Student: The target is a putative DnaJ domain-containing protein from Apicomplexa.

Target sequence: MTKDMKGFEAPMTRSEAYQILRLGPTASKEKILQTHKQLMLRNHPDNGGSTYVAAKVNEAKEKLLRG

Starting minibinder: SGLSFARLLLDLLTILHKKLPKNLSPSDIKGFTDDFVEIAKKTGLKDWDKIKKAASKTKNKNLKKVVKDADKEVKKMLNQ

Backbone model:
Amino acid sequence: MTKDMKGFEAPMTRSEAYQILRLGPTASKEKILQTHKQLMLRNHPDNGGSTYVAAKVNEAKEKLLRG
Amino acid sequence: SGLSFARLLLDLLTILHKKLPKNLSPSDIKGFTDDFVEIAKKTGLKDWDKIKKAASKTKNKNLKKVVKDADKEVKKMLNQ
């Protein structure tokens, strides 16, 4: 269940962030940054991607790098 | 548990974008993508038949065609 409350989304977990980036918990910070860049190139709204998807990819990078 | 909504959506969009005509502008591709994401948010991604039914009612001709063209590949990816 990605949305359990009307109008709110639960904070992204580290597990979901790894899933979005297709990485394991041993991935280096360099690999996280490289993967984020590749996914943004494919999913940026300027290239025909969804703003929603691009935001999730950004959130995944921030979750893994902040923690 | 299973894959998150955002991860499944990413995987599905990868398949669907491959079926688009090669000559579409980025703006037309974005229109396709936004229309599919709107359907996915309403139906969820667990039932491909529900997504296909919703897509059959769209005014977006590319979305209507691509969902049909991608049917077998998406079913393999979702194990449906």
């Amino acid at each position: 269940m990605t949305k359990d409350m009307k109008g709110f989304e639960a904070p992204m977990t580290r597990s979901e962030a790894y899933q979005i980036l297709r990485l394991g918990p041993t991935a280096s910070k360099e690999k996280i940054l490289q993967t984020h860049k590749q996914l943004m190139l494919r999913n940026h709204p300027d290239n025909g991607g969804s703003t929603y998807v691009a935001a999730k990819v950004n959130e995944a990078k921030e979750k893994l790098l902040r923690g | 548990s299973g894959l998150s909504f955002a991860r499944l959506l990413l995987d599905l969009l990868t398949i669907l974008h491959k079926k688009l005509p090669k000559n579409l502008s980025p703006s037309d591709i974005k229109g396709f993508t936004d229309d599919f994401v709107e359907i996915a948010k309403k139906t969820g991604l667990k039932d491909w038949d529900k997504i296909k039914k919703a897509a059959s009612k769209t005014k977006n001709k590319n979305l209507k065609k691509v969902v049909k063209d991608a049917d077998k590949e998406v079913k393999k990816m979702l194990n449906q």

Tutor: All structures and binding outcomes here are predictions, not measurements, and may be mistaken.

Student: Binder residues F5 and V37 both touch target Y52. Is the target predicted to be bound less tightly after F5->T + V37->E?

Tutor: Yes, far less tightly, and no reliable pose emerges. Replacing hydrophobic groups beside the tyrosine probably hurts, though this round cannot separate the edits. The starting design remains the template, our best so far.

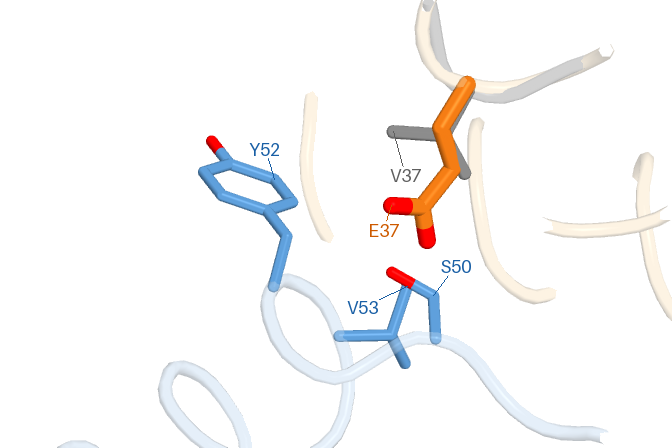
V37->E, overlaid on the earlier pose, near target S50, Y52 and V53, with the old side chain gray, the new one orange and target residues blue. Only one of the repeated predictions is pictured each time, with dashes for its possible hydrogen bonds; the text follows the consensus of the predictions, so the two can differ.

Student: Binder L3 touches target Q19, and binder I29 meets target G48. What is the expected outcome of L3->K + I29->L?

Tutor: Probably much diminished binding. The new leucine keeps its contact, but the lysine lies near target R22, and contacts with target P45 and G49 disappear. Charge repulsion or shifted packing could be responsible.

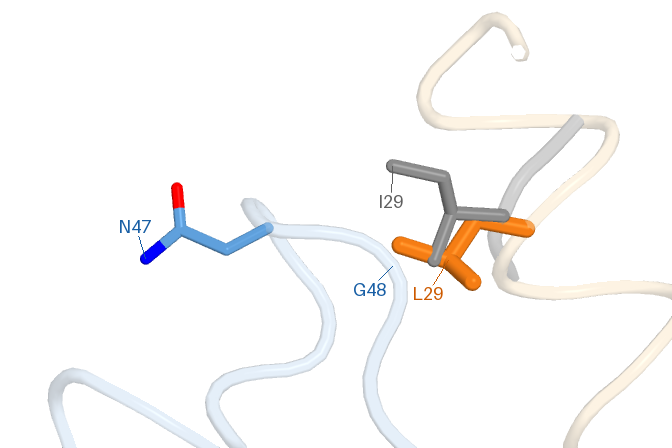
I29->L beside target N47 and G48.

Student: Does F5->S alone, removing the ring beside target Y52, give tighter predicted binding than the template?

Tutor: No; predicted binding is far weaker, and the binder's placement becomes uncertain. Serine probably offers too little hydrophobic surface.

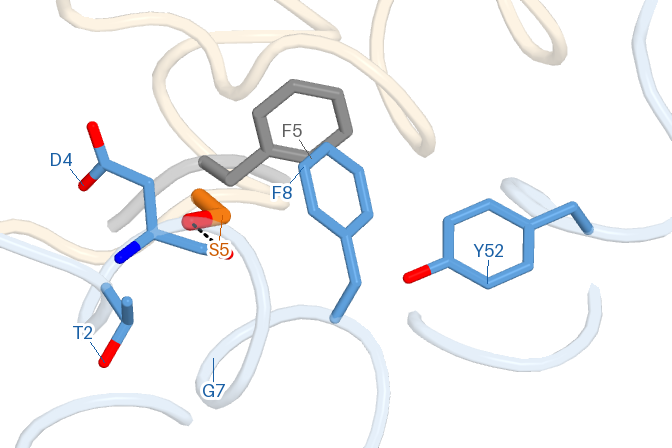
F5->S with target T2, D4, G7, F8 and Y52.

Student: Verdict on F5->Y, which keeps a ring at that contact with target Y52?

Tutor: Strongly detrimental in the prediction, again without a dependable pose. Even an added hydroxyl seems unwelcome, suggesting a need for phenylalanine's shape and nonpolar tip.

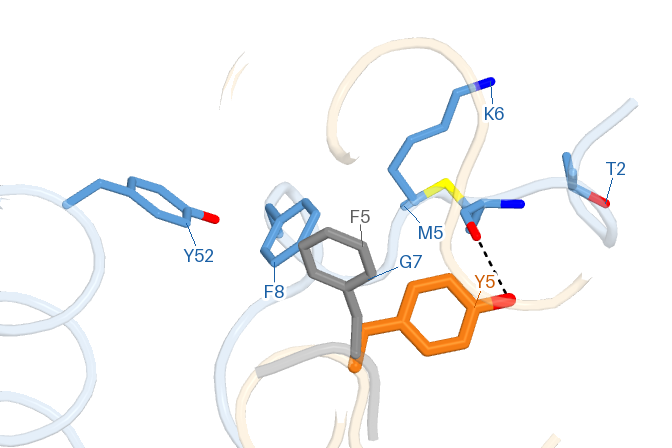
F5->Y with target M5, G7, F8 and Y52.

Student: Binder R7 lies against target Q19 and R22 and hydrogen-bonds to the glutamine's backbone. Does R7->E reduce the predicted hold?

Tutor: Yes, the modelled hold is greatly reduced, with no trustworthy pose. A negative charge looks attractive beside target R22, but arginine's reach and hydrogen-bond donors may matter more.

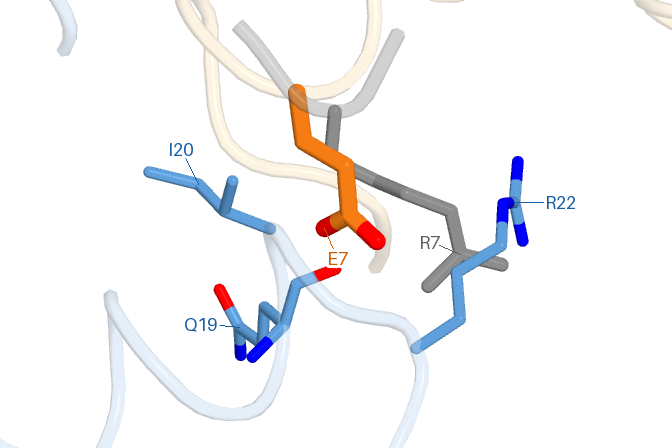
R7->E with target Q19, I20 and R22.

Student: Binder K41 rests against target Y52. Will modelled binding be less tight after K41->A?

Tutor: Yes, far less tight in the model. Alanine loses that contact and only grazes target M5 and K6. Lysine's long hydrocarbon stem probably helps cover the ring.

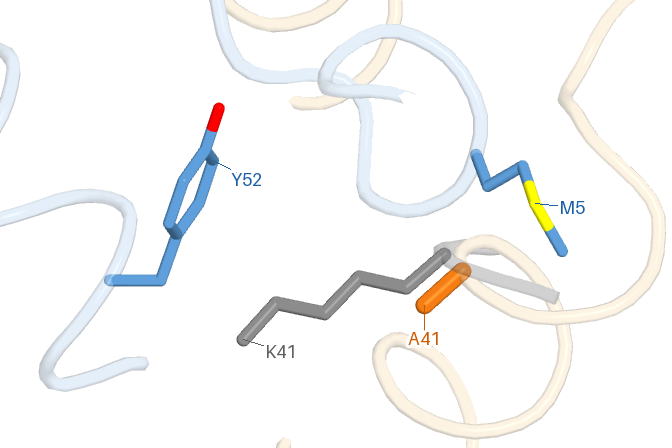
K41->A with target M5 and Y52.

Student: Binder K30 contacts target P45 and G48. What is expected of K30->S?

Tutor: Probably diminished binding. Serine still meets target G48 and adds a hydrogen bond to the backbone of target G49, but apparently that cannot replace packing against the proline.

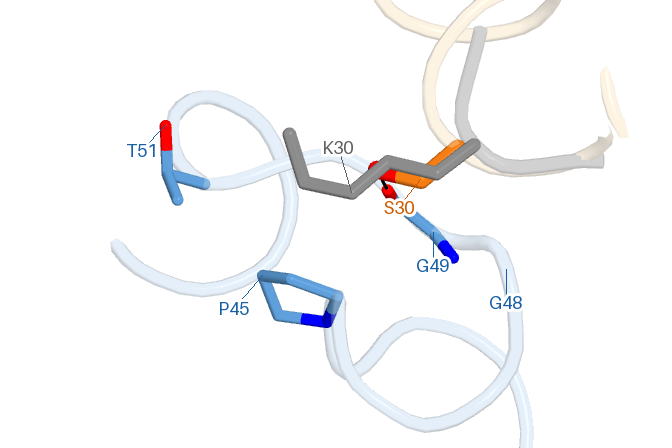
K30->S with target P45, G48, G49 and T51.

Student: Binder H17 only brushes target G48. Is H17->R predicted to bind more tightly than the template?

Tutor: Yes, predicted binding is tighter. Arginine hydrogen-bonds to the backbone of target R42 and N47, probably because it reaches carbonyls that histidine cannot. H17->R joins the template.

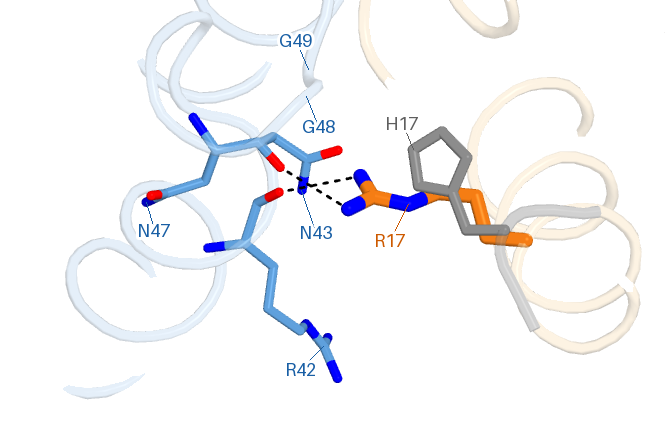
H17->R with target R42, N43, N47 and G48.

Student: Binder P26 skims target D46 and G48, while binder I29 sits against that glycine. Verdict on P26->K + I29->Q?

Tutor: Predicted to be beneficial. The lysine settles against target N47, while the glutamine only brushes target N47 and G48. Polar side chains may suit this loop, though neither edit earns the credit alone. Both enter the template.

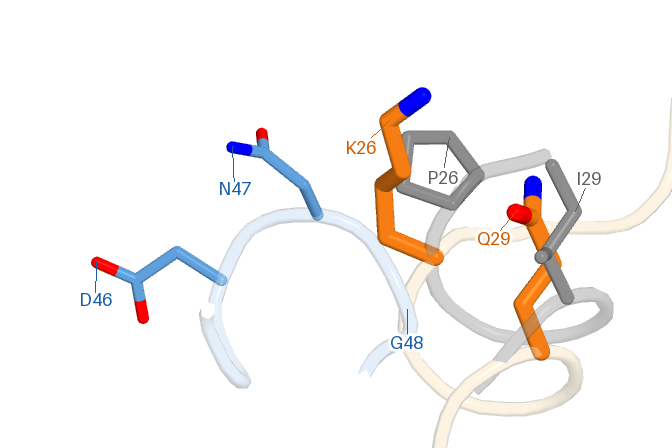
P26->K + I29->Q with target D46, N47 and G48.

Student: Binder S4 touches target E16 and hydrogen-bonds to target Q19; binder A6 meets target I20 and K56. Does S4->H + A6->Q loosen the predicted hold?

Tutor: Yes, the computed hold is reduced. Histidine touches both of serine's partners and keeps the backbone hydrogen bond, but loses the side-chain one. Glutamine keeps alanine's contacts and bonds to target Y52. The lost bond or the extra polar bulk may outweigh that gain.

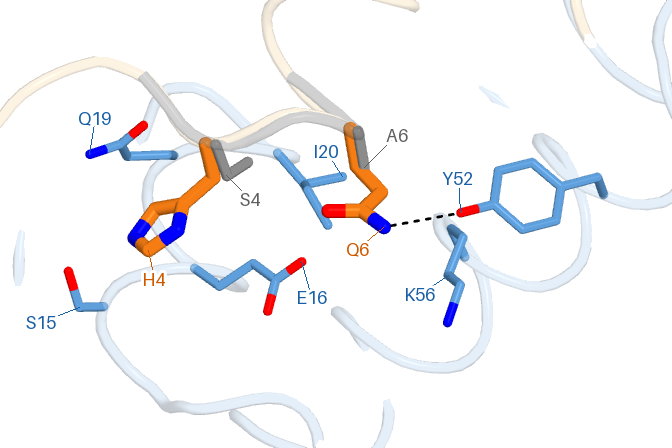
S4->H + A6->Q with target E16, Q19, I20, Y52 and K56.

Student: Binder F5 and K41 both adjoin target Y52. Should we expect less tight binding after F5->E + K41->S?

Tutor: Yes, it is predicted to be far less tight. The glutamate meets target F8 instead, and the serine target M5. Binder V37 also loses the tyrosine, and binder S4 a hydrogen bond to target Q19. The packing around the ring seems to unravel.

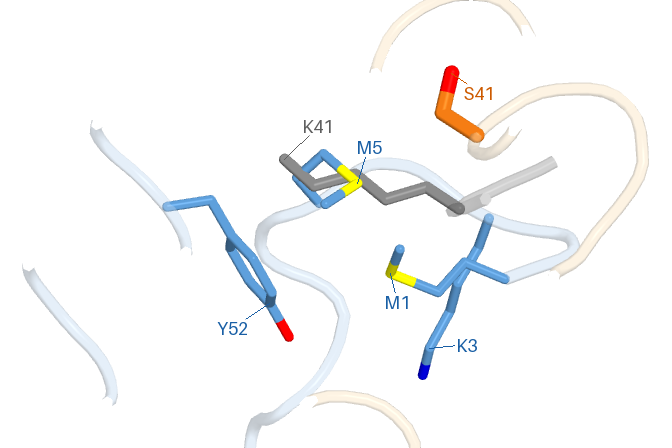
K41->S with target M1, K3, M5 and Y52.

Student: Binder K26 touches target N47, and binder K30 touches target P45 and G48. What is the expected outcome of K26->D + K30->L?

Tutor: Probably much diminished binding. Aspartate makes no lasting contact, leucine merely skims target G48 and G49, and contacts shift around the binder's first helix. Losing both positive charges near target D46 may add to the cost of lost packing.

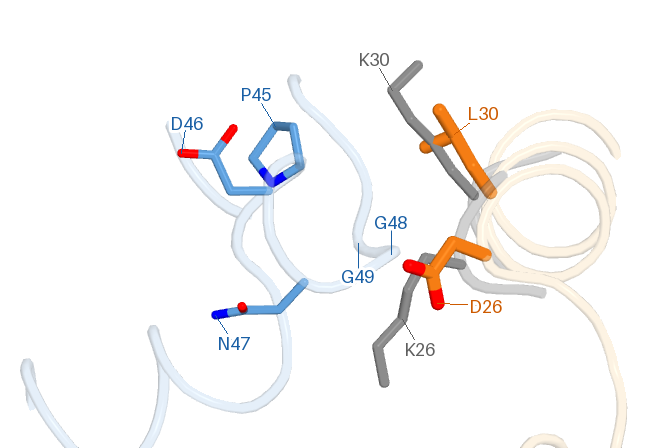
K26->D + K30->L with target P45, D46, N47, G48 and G49.

Student: Binder A6 sits against target I20 and K56. Does A6->V bind more tightly than the template in the model?

Tutor: Yes, modelled binding is tighter. Valine has the same partners and probably fills the space between isoleucine and lysine's stem better. A6->V joins the template.

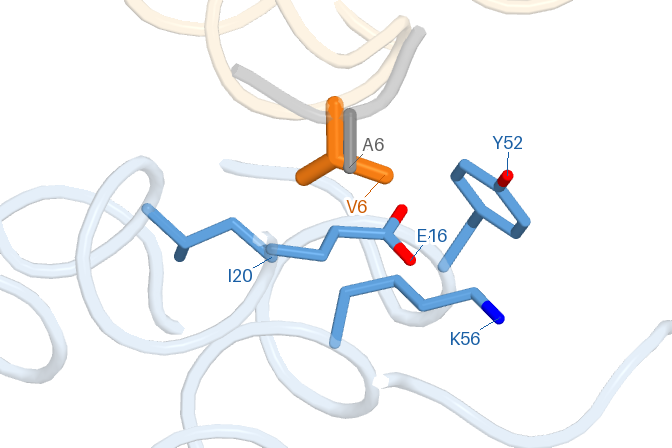
A6->V with target E16, I20, Y52 and K56.

Student: Binder T33 hydrogen-bonds to the backbone of target G48 and touches target G49 and S50. Verdict on T33->S?

Tutor: Neutral, as predicted. Serine preserves those contacts, suggesting the hydroxyl matters more than the methyl. Binder D34 gains a bond to the backbone of target T51, while binder F5 loses target Y52. The template keeps threonine.

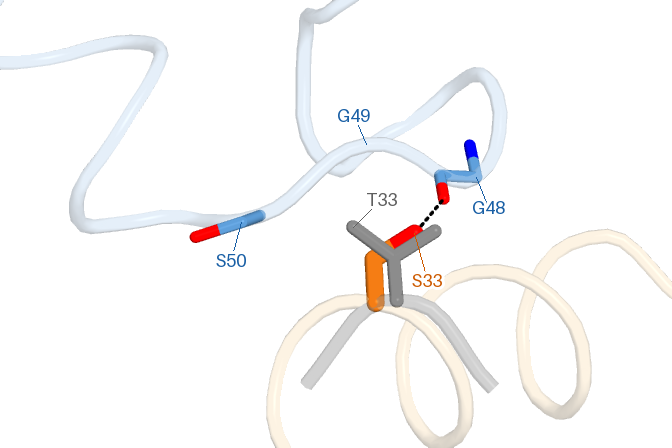
T33->S with target G48, G49 and S50.

Student: Binder R7 bonds to the backbone of target Q19 but lies near the like-charged target R22. Does R7->N reduce the predicted hold?

Tutor: Yes, the modelled hold is much reduced. Asparagine touches both residues and even hydrogen-bonds to target R22, but loses the bond to target Q19. It may simply be too short.

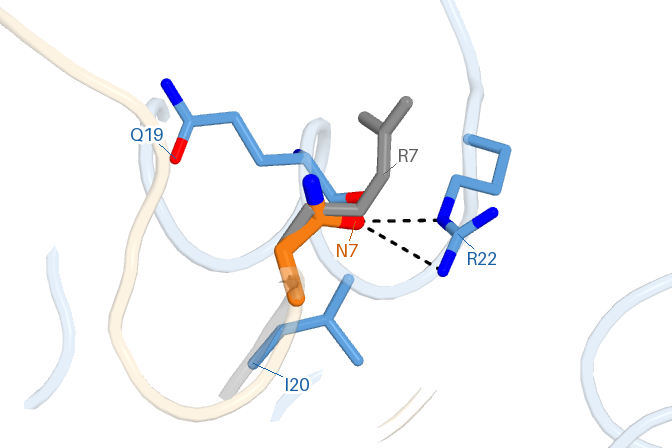
R7->N with target Q19, I20 and R22.

Student: Binder F5 contacts target Y52, and binder V6 contacts target I20 and K56. Will predicted binding be less tight after F5->Y + V6->I?

Tutor: Yes, less tight in the model. The new tyrosine moves to target G7 and F8, while isoleucine adds target F8 and Y52. Binder L9 loses target Y52, and binder R7 switches its hydrogen bond to the backbone of target I20. F5->Y is the likelier culprit, since it hurts alone, but isoleucine's own effect is unknown.

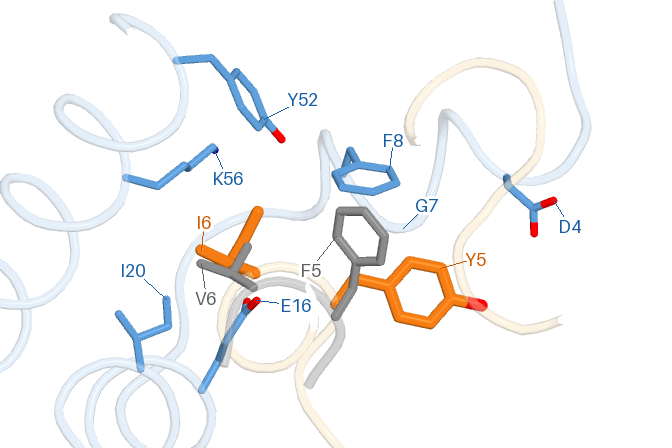
F5->Y + V6->I with target G7, F8, I20, Y52 and K56.

Student: Binder V37 touches target Y52. What is expected of V37->L?

Tutor: Probably unchanged binding. Leucine still meets the tyrosine, which gains binder V6 as a neighbor and loses binder F5. Either hydrophobic residue appears to serve, and the template keeps valine.

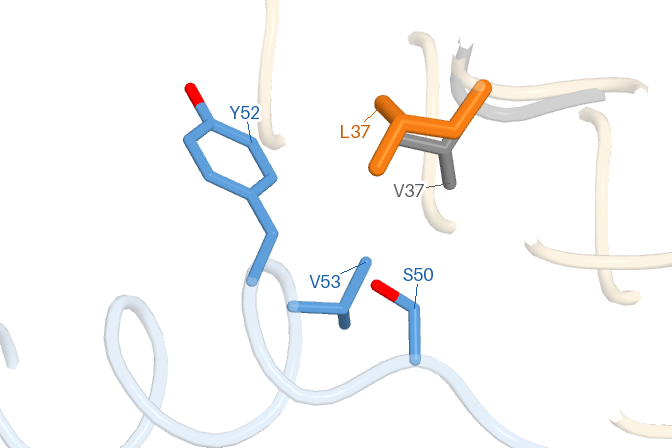
V37->L with target S50, Y52 and V53.

Student: Binder D69, in the fourth helix, has no persistent contact with the target. Is D69->K predicted to bind more tightly than the template?

Tutor: No, predicted binding is essentially unchanged. Lysine finds no partner either, although binder S4 gains contacts with target E16 and Q19. The site is probably too remote to matter, and the template stays.

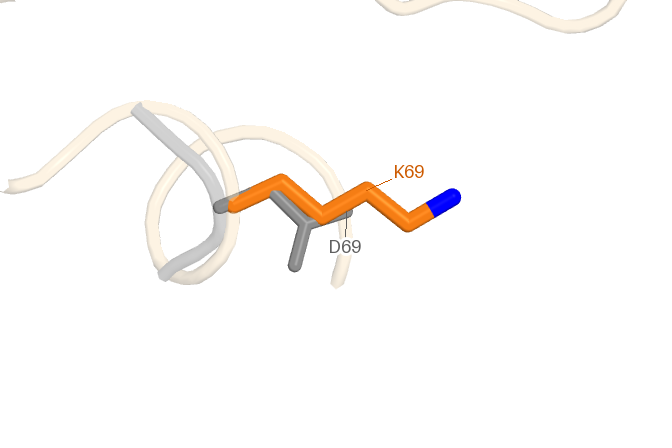
D69->K, with no target residue near enough to draw.

Student: Binder R7 bonds to the target's backbone at Q19, and binder R17 does so at target R42 and N47. Does R7->Q + R17->P weaken the predicted hold?

Tutor: Yes, the computed hold is far weaker. Glutamine keeps its bond but no longer touches target R22. Proline loses the other arginine's bonds and may distort the first helix, though the blame cannot be apportioned.

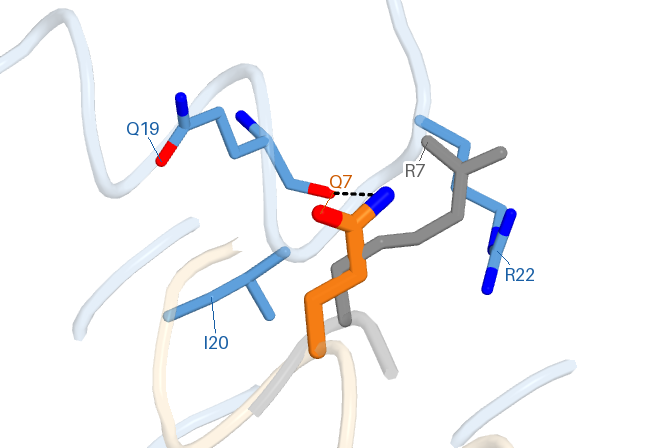
R7->Q with target Q19, I20 and R22.

Student: Which design is best overall?

Tutor: The template carrying A6->V + H17->R + P26->K + I29->Q. It is predicted to bind far better than the start, with a confidently modelled interface.

Final sequence: SGLSFVRLLLDLLTILRKKLPKNLSKSDQKGFTDDFVEIAKKTGLKDWDKIKKAASKTKNKNLKKVVKDADKEVKKMLNQ

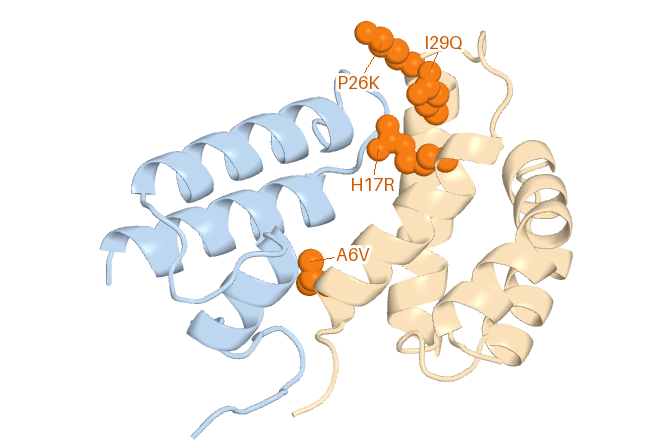
The final complex, with the target pale blue, the binder pale orange and side chains that differ from the start as orange spheres.

Student: What does this target want from a binder?

Tutor: The predictions favor nonpolar packing around target Y52 and V53, supplied by binder F5, L9, L10, valine or leucine at 37, and the long stem of K41. At binder position 6, valine suits target I20 and K56 better than alanine.

They also favor long, basic side chains. Binder R7 and R17 donate hydrogen bonds to the target's backbone, while binder K26 and K30 lie along the target loop from P45 to G48. Threonine or serine at binder position 33 offers that loop a hydroxyl. Binder D11 forms a salt bridge with target R22, though no edit tests it.

The predictions argue against polar replacements for binder F5, even tyrosine, and against shortening binder R7, K30 or K41, even when the substitute offers a new hydrogen bond or an apparently better charge.